The target is the toxin component of a RelE-family toxin-antitoxin system from Bacteroidota.

Target sequence: MKVKWAHKAKIDYVDTLSYWKDRNGSTLYPQKIDTAVLKLEKEIAANPYFLAKYNNNLNLYRRSLMRGKYYLYYHIDEYNGVITIARFRSARQIPL

Starting binder: MLNFFFYSRRSIERFLFFLKVFVQFFERFGDFDDDDFATILKQLKNFADNTSGKEKDALRFLYDQFEKARYGSPEERKEIIKKISDFLKQ

Predicted structure:
Amino acid sequence: MKVKWAHKAKIDYVDTLSYWKDRNGSTLYPQKIDTAVLKLEKEIAANPYFLAKYNNNLNLYRRSLMRGKYYLYYHIDEYNGVITIARFRSARQIPL
Amino acid sequence: MLNFFFYSRRSIERFLFFLKVFVQFFERFGDFDDDDFATILKQLKNFADNTSGKEKDALRFLYDQFEKARYGSPEERKEIIKKISDFLKQ
């Protein structure tokens, strides 16, 4: 299936990478996050329901990355063959 | 985090990194929506209006390029985003 990112998810992600780059003075950890996100995105595109948890209140699927440090929330539109990443969240943030 | 009220050199550097990551999204995922462009242009205008010298010139250049990309054809957009990416790697 095709994967795209909603505007809010892009902001979530860019804010997270920017935070860690600024805090650490290095792109090493941002690159680690980016590598994990790219891998998970490919897995979701190939098998969107596998290992996903569904949140009934949000109507979004959720998968974790980096041993549970971050979550991708996404919507599956089977009719159009499109998965939309709706949010990117740190596990330390208040649950959605 | 999109509202940068400080216009120091550190704030500009932080914003340019933010912009570089945003451009990587286009290169990796193939498109921006109109809200992406609106967000970027608003921040570029805010920084350019409150900066001087060569930094202001660079921010105005980026503003002009993102504005052209927003309203350009798919091919024009690809070319402009590549130009922006190369500029940000300096």

All structures and binding effects described here are computed, and none is measured.

Round 1 changes V to N at binder position 21, in helix 1, where the valine rests against target V14. With this mutation, predicted affinity falls. The asparagine hydrogen-bonds to target S18 instead, and binder R10 loses its salt bridge to target D22. The new polar bond probably does not repay the lost hydrophobic contact.

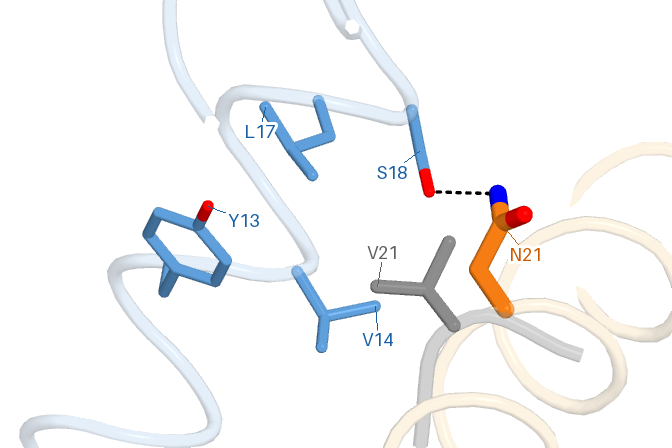
V to N at position 21 near target Y13, V14, L17 and S18, with the old side chain gray, the new one orange and target residues blue. Here and below, any dashes link polar atoms that lie close in one sampled model; the text counts only contacts that most of the models share.

Round 2 changes F to Y at position 4, a loop residue with no lasting target contact. The variant is predicted to bind about the same. The tyrosine also stays off the target, so its hydroxyl seems to have little to offer. The starting design remains the baseline.

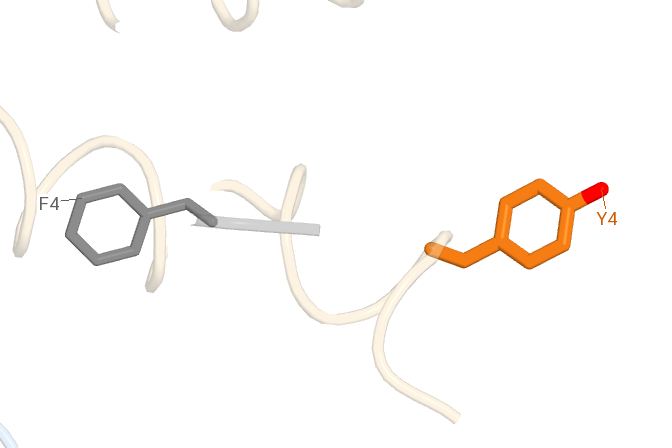
F to Y at position 4, with the old binder overlaid on the new pose and no target residue close enough to draw.

Round 3 changes T to N at position 39, in helix 2, where the threonine touches and hydrogen-bonds to target H7. Predicted binding is much weaker. The variant cannot be placed reliably on the target, so any explanation is tentative, but the longer amide may not reproduce the geometry of threonine's hydroxyl.

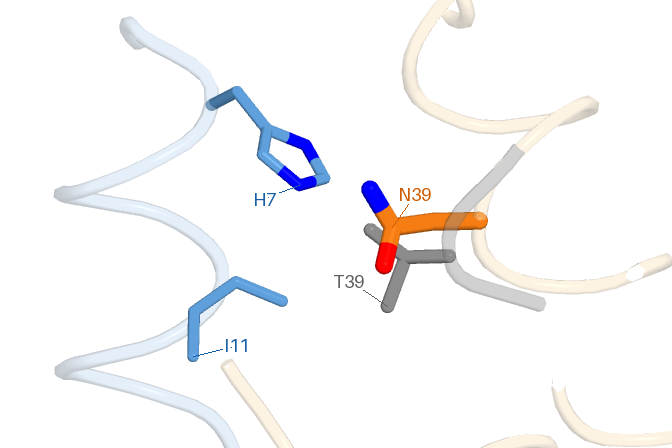
T to N at position 39, with target H7 and I11.

Round 4 changes A to K at position 58, in helix 3, where the alanine makes no stable target contact. The computed effect on binding is a large improvement, and this becomes the baseline. The lysine stays off the target too, but helix 1 gains contacts: binder R10 hydrogen-bonds to the backbone of target D22, binder R14 meets target S18, and binder V21 meets target Y13. The effect appears indirect, and the contacts do not show how it arises.

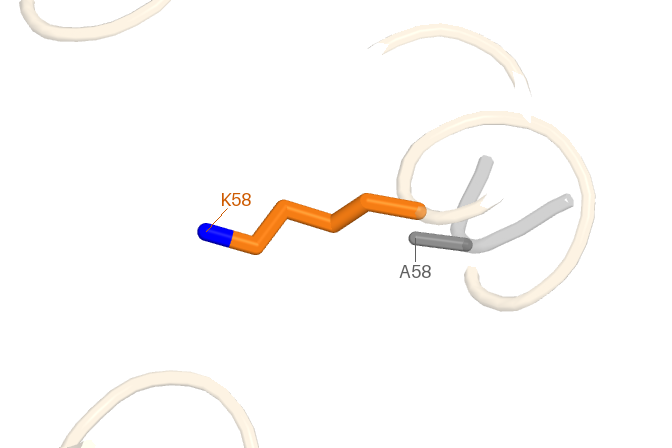
A to K at position 58, with no target residue close enough to draw.

Round 5 changes S to G at position 11, a helix 1 residue that does not engage the target. Modelled affinity drops. The glycine adds no contact, and binder V21 loses touch with target L17. Glycine's flexibility may loosen the helix that presents much of the interface.

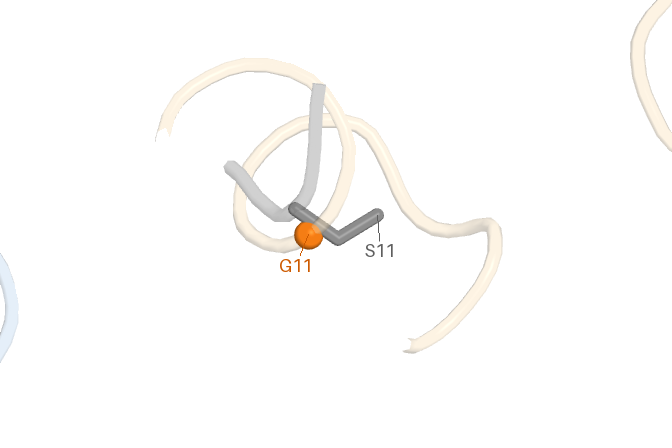
S to G at position 11, with no target residue near enough to show.

Round 6 changes R to M at position 10, in helix 1. The arginine lies against target D22, forming a salt bridge and a hydrogen bond to its backbone. This variant is predicted to bind far worse. The methionine only grazes target D15, and binder V21 parts from target Y13 and L17. A long but uncharged side chain apparently cannot hold this acidic site.

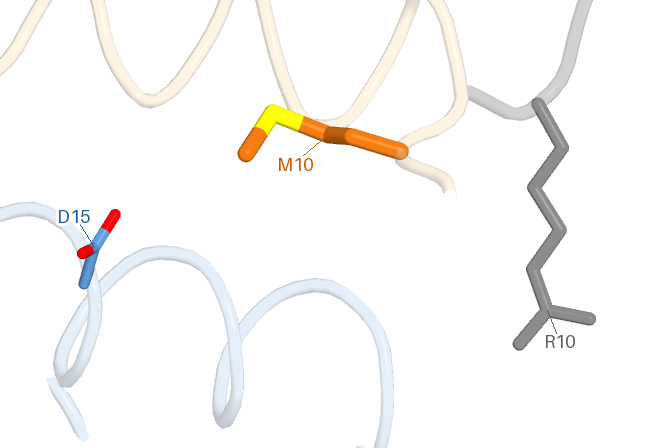
R to M at position 10 near target D15, with the old binder overlaid on the new pose.

Round 7 changes F to Q at position 17, in helix 1, where the ring covers target L17, S18, K21 and T27. Computed binding is about the same, and the baseline stays. The glutamine just brushes target S18 and K21. Binder F18 and F25 pick up target D15 and L17, respectively, while binder R10, R14 and V21 lose some contacts and binder K20 nears the like-charged target K21. The new packing may offset the losses, leaving the ring less important than its footprint suggests.

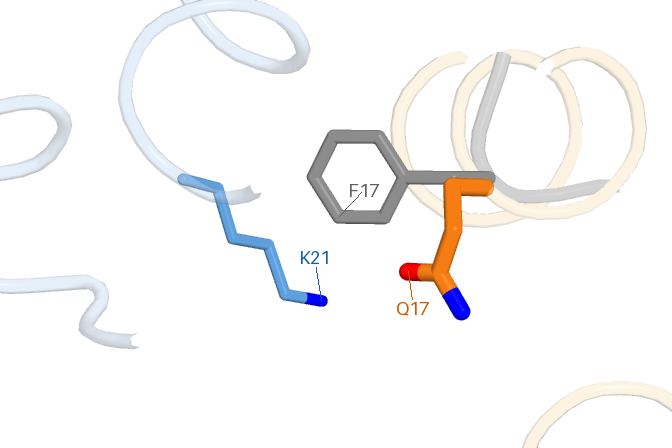
F to Q at position 17 near target K21, with the old binder overlaid on the new pose.

Round 8 changes R to E at position 10, replacing the arginine paired with target D22. Against the baseline, the predicted effect is a large reduction in binding. The glutamate finds no steady partner, though binder F18 now reaches target I11. Charge repulsion is plausible, but since neutral methionine also fares badly, losing arginine's bonds to D22 is the likelier common cause.

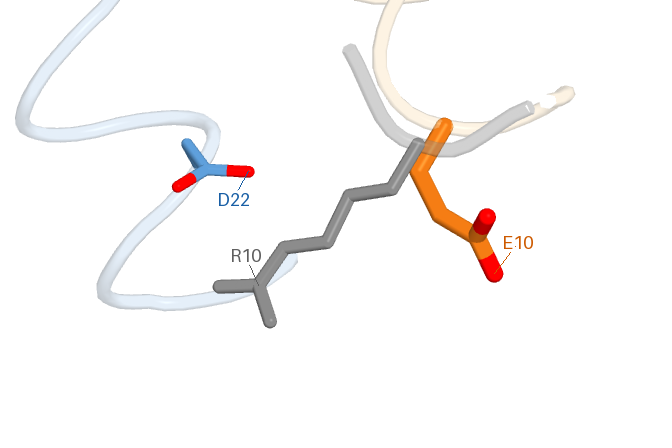
R to E at position 10, with target D22.

Round 9 changes D to H at position 35, in helix 2, where the aspartate sits against target H7. Predicted affinity falls sharply. The histidine still touches H7, so the contacts do not explain the drop. A small acidic residue may simply suit the region around target H7 and K10 better than a ring does.

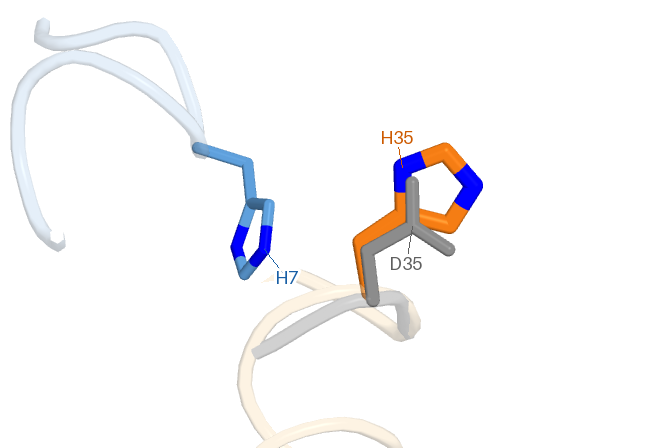
D to H at position 35, with target H7.

Round 10 changes Q to H at position 24, in helix 1, where the glutamine only skims target D34. The variant binds much worse in the model. The histidine holds no target contact. The backbone of binder D31 gains a hydrogen bond to target K10, but the contacts that appeared in round 4 disappear, suggesting that even a peripheral mutation can shift how helix 1 sits.

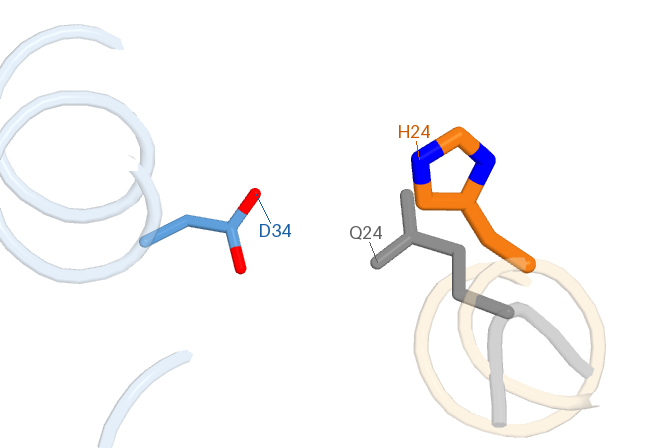
Q to H at position 24, with target D34.

Round 11 changes R to D at position 14, in helix 1. The arginine lies along target S18, Y19 and D22 and forms a salt bridge with D22. Binding is expected to be far weaker. No dependable pose emerges, but a short acidic side chain would presumably give up the salt bridge and bring negative charge near target D15 and D22.

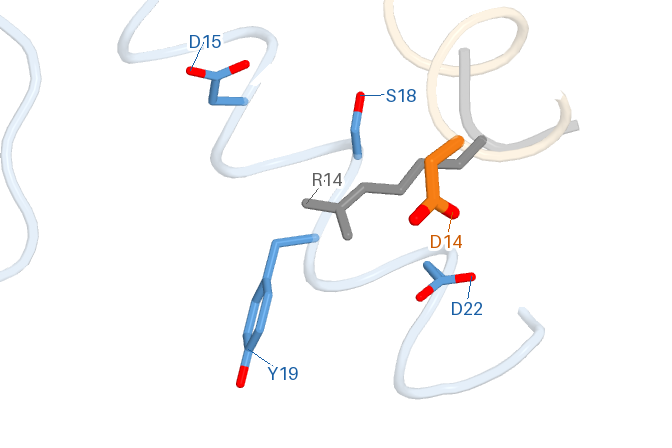
R to D at position 14, with the variant overlaid on the earlier design's pose beside target D15, S18, Y19 and D22.

Round 12 changes R to K at position 14, substituting another basic residue for the arginine that spans target S18, Y19 and D22. The modelled effect is a reduction in binding. The lysine touches only D22 and forms no salt bridge. Positive charge alone seems insufficient, perhaps because arginine's broad guanidinium group packs and pairs better here.

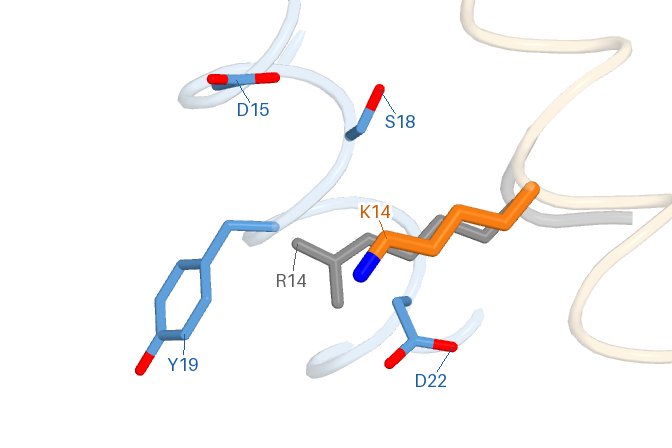
R to K at position 14, with target D15, S18, Y19 and D22.

Round 13 changes D to W at position 36, in helix 2, where the aspartate hydrogen-bonds to target H7 and sits against target K10 in a salt bridge. Predicted affinity drops steeply. The variant's position on the target is uncertain. Tryptophan removes the charge that complements K10, and its bulk may also crowd the site.

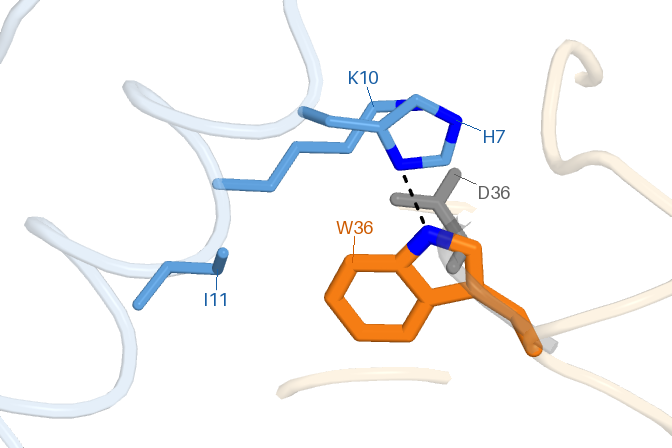
D to W at position 36, with target H7, K10 and I11.

Round 14 changes F to Y at position 22, in helix 1, where the ring nestles against target K10, I11 and V14. This variant is predicted to bind better and becomes the baseline, retaining the lysine at position 58. The tyrosine keeps the same packing and adds a hydrogen bond to target H7. Unlike at position 4, the added hydroxyl has a partner within reach, which likely explains the gain.

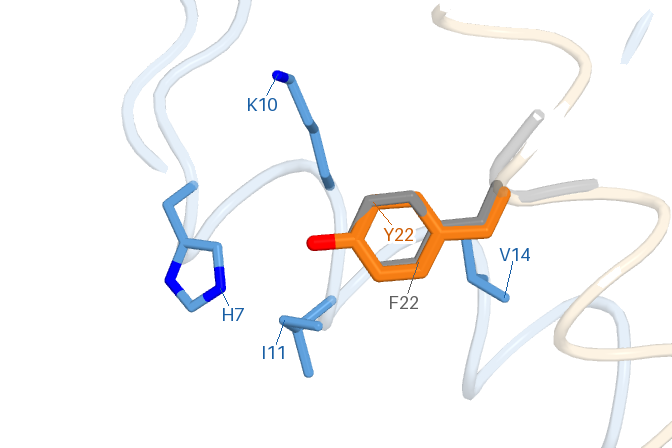
F to Y at position 22, with target H7, K10, I11 and V14.

Round 15 changes R to I at position 14, where the arginine still contacts target S18 and Y19 and pairs with D22. Computed binding is weaker. The isoleucine touches target K21 and D22 but cannot form a salt bridge. Acidic, basic and hydrophobic replacements all fall short, which points to a need for arginine's shape and charge together.

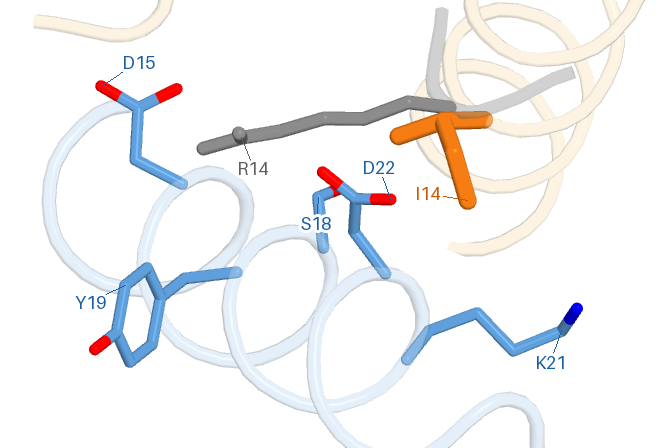
R to I at position 14, with target D15, S18, Y19, K21 and D22.

Round 16 changes V to N at position 21 on the current baseline, where the valine fits among target Y13, V14 and L17. The predicted effect is a reduction in binding. The asparagine keeps V14 and L17 but loses Y13. Binder F18 gains target D15, while binder Y22 loses target V14. As in round 1, a polar amide seems poorly matched to this hydrophobic patch.

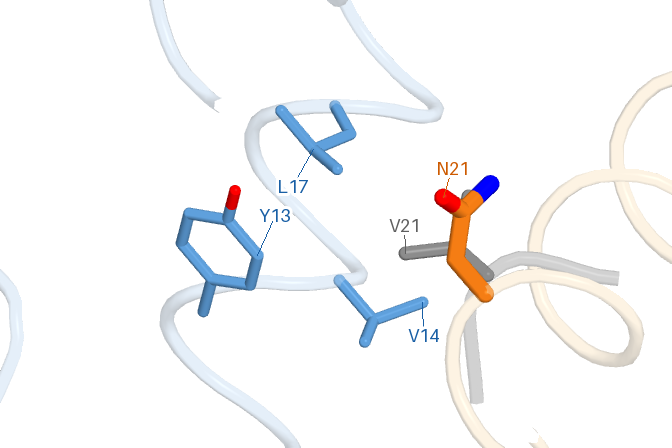
V to N at position 21, with target Y13, V14 and L17.

Round 17 changes T to L at position 39, where the threonine hydrogen-bonds to target H7. Modelled affinity falls a long way. The leucine leans on target H7 and I11 but makes no hydrogen bond. Together with round 3, this suggests that the site needs threonine's compact shape and well-placed hydroxyl.

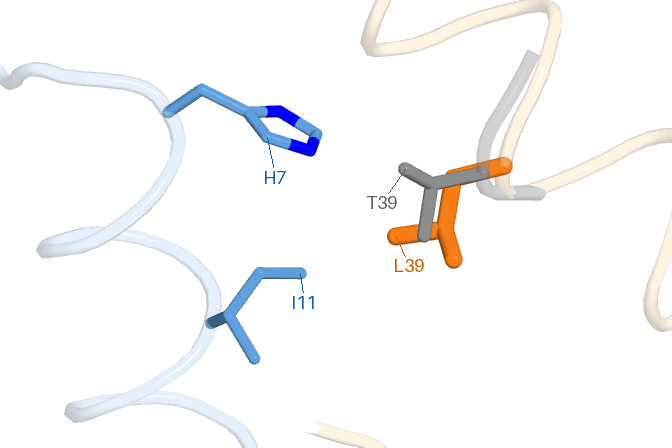
T to L at position 39, with target H7 and I11.

The best design comes from round 14 and combines A to K at position 58 with F to Y at position 22. It is predicted to bind far better than the start, with a confidently modelled interface.

Final binder: MLNFFFYSRRSIERFLFFLKVYVQFFERFGDFDDDDFATILKQLKNFADNTSGKEKDKLRFLYDQFEKARYGSPEERKEIIKKISDFLKQ

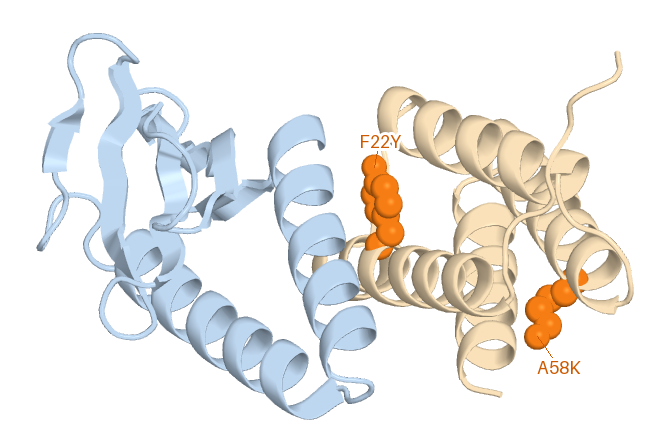
The final complex, with the target pale blue, the binder pale orange and the side chains that differ from the start as orange spheres.

Against this target, the predictions favor arginines at binder positions 10 and 14 to hold target D22. They favor hydrophobic valine at position 21 against target Y13, V14 and L17, and tyrosine at position 22 to cover target K10, I11 and V14 while bonding to H7. In helix 2, they favor small polar side chains: aspartate at 35 and threonine at 39 beside target H7, and aspartate at 36 opposite target K10. Binder F18, F25 and F29 add aromatic packing around target V14 and W5, and binder R28 pairs with target D34 and E41, though these positions are untested.

Position 17 tolerates glutamine, and lysine at 58 helps the predicted binding without touching the target. The changes to avoid are replacing the arginines at 10 and 14, putting a polar amide at 21, enlarging the helix 2 contact residues, and introducing glycine at 11 or histidine at 24.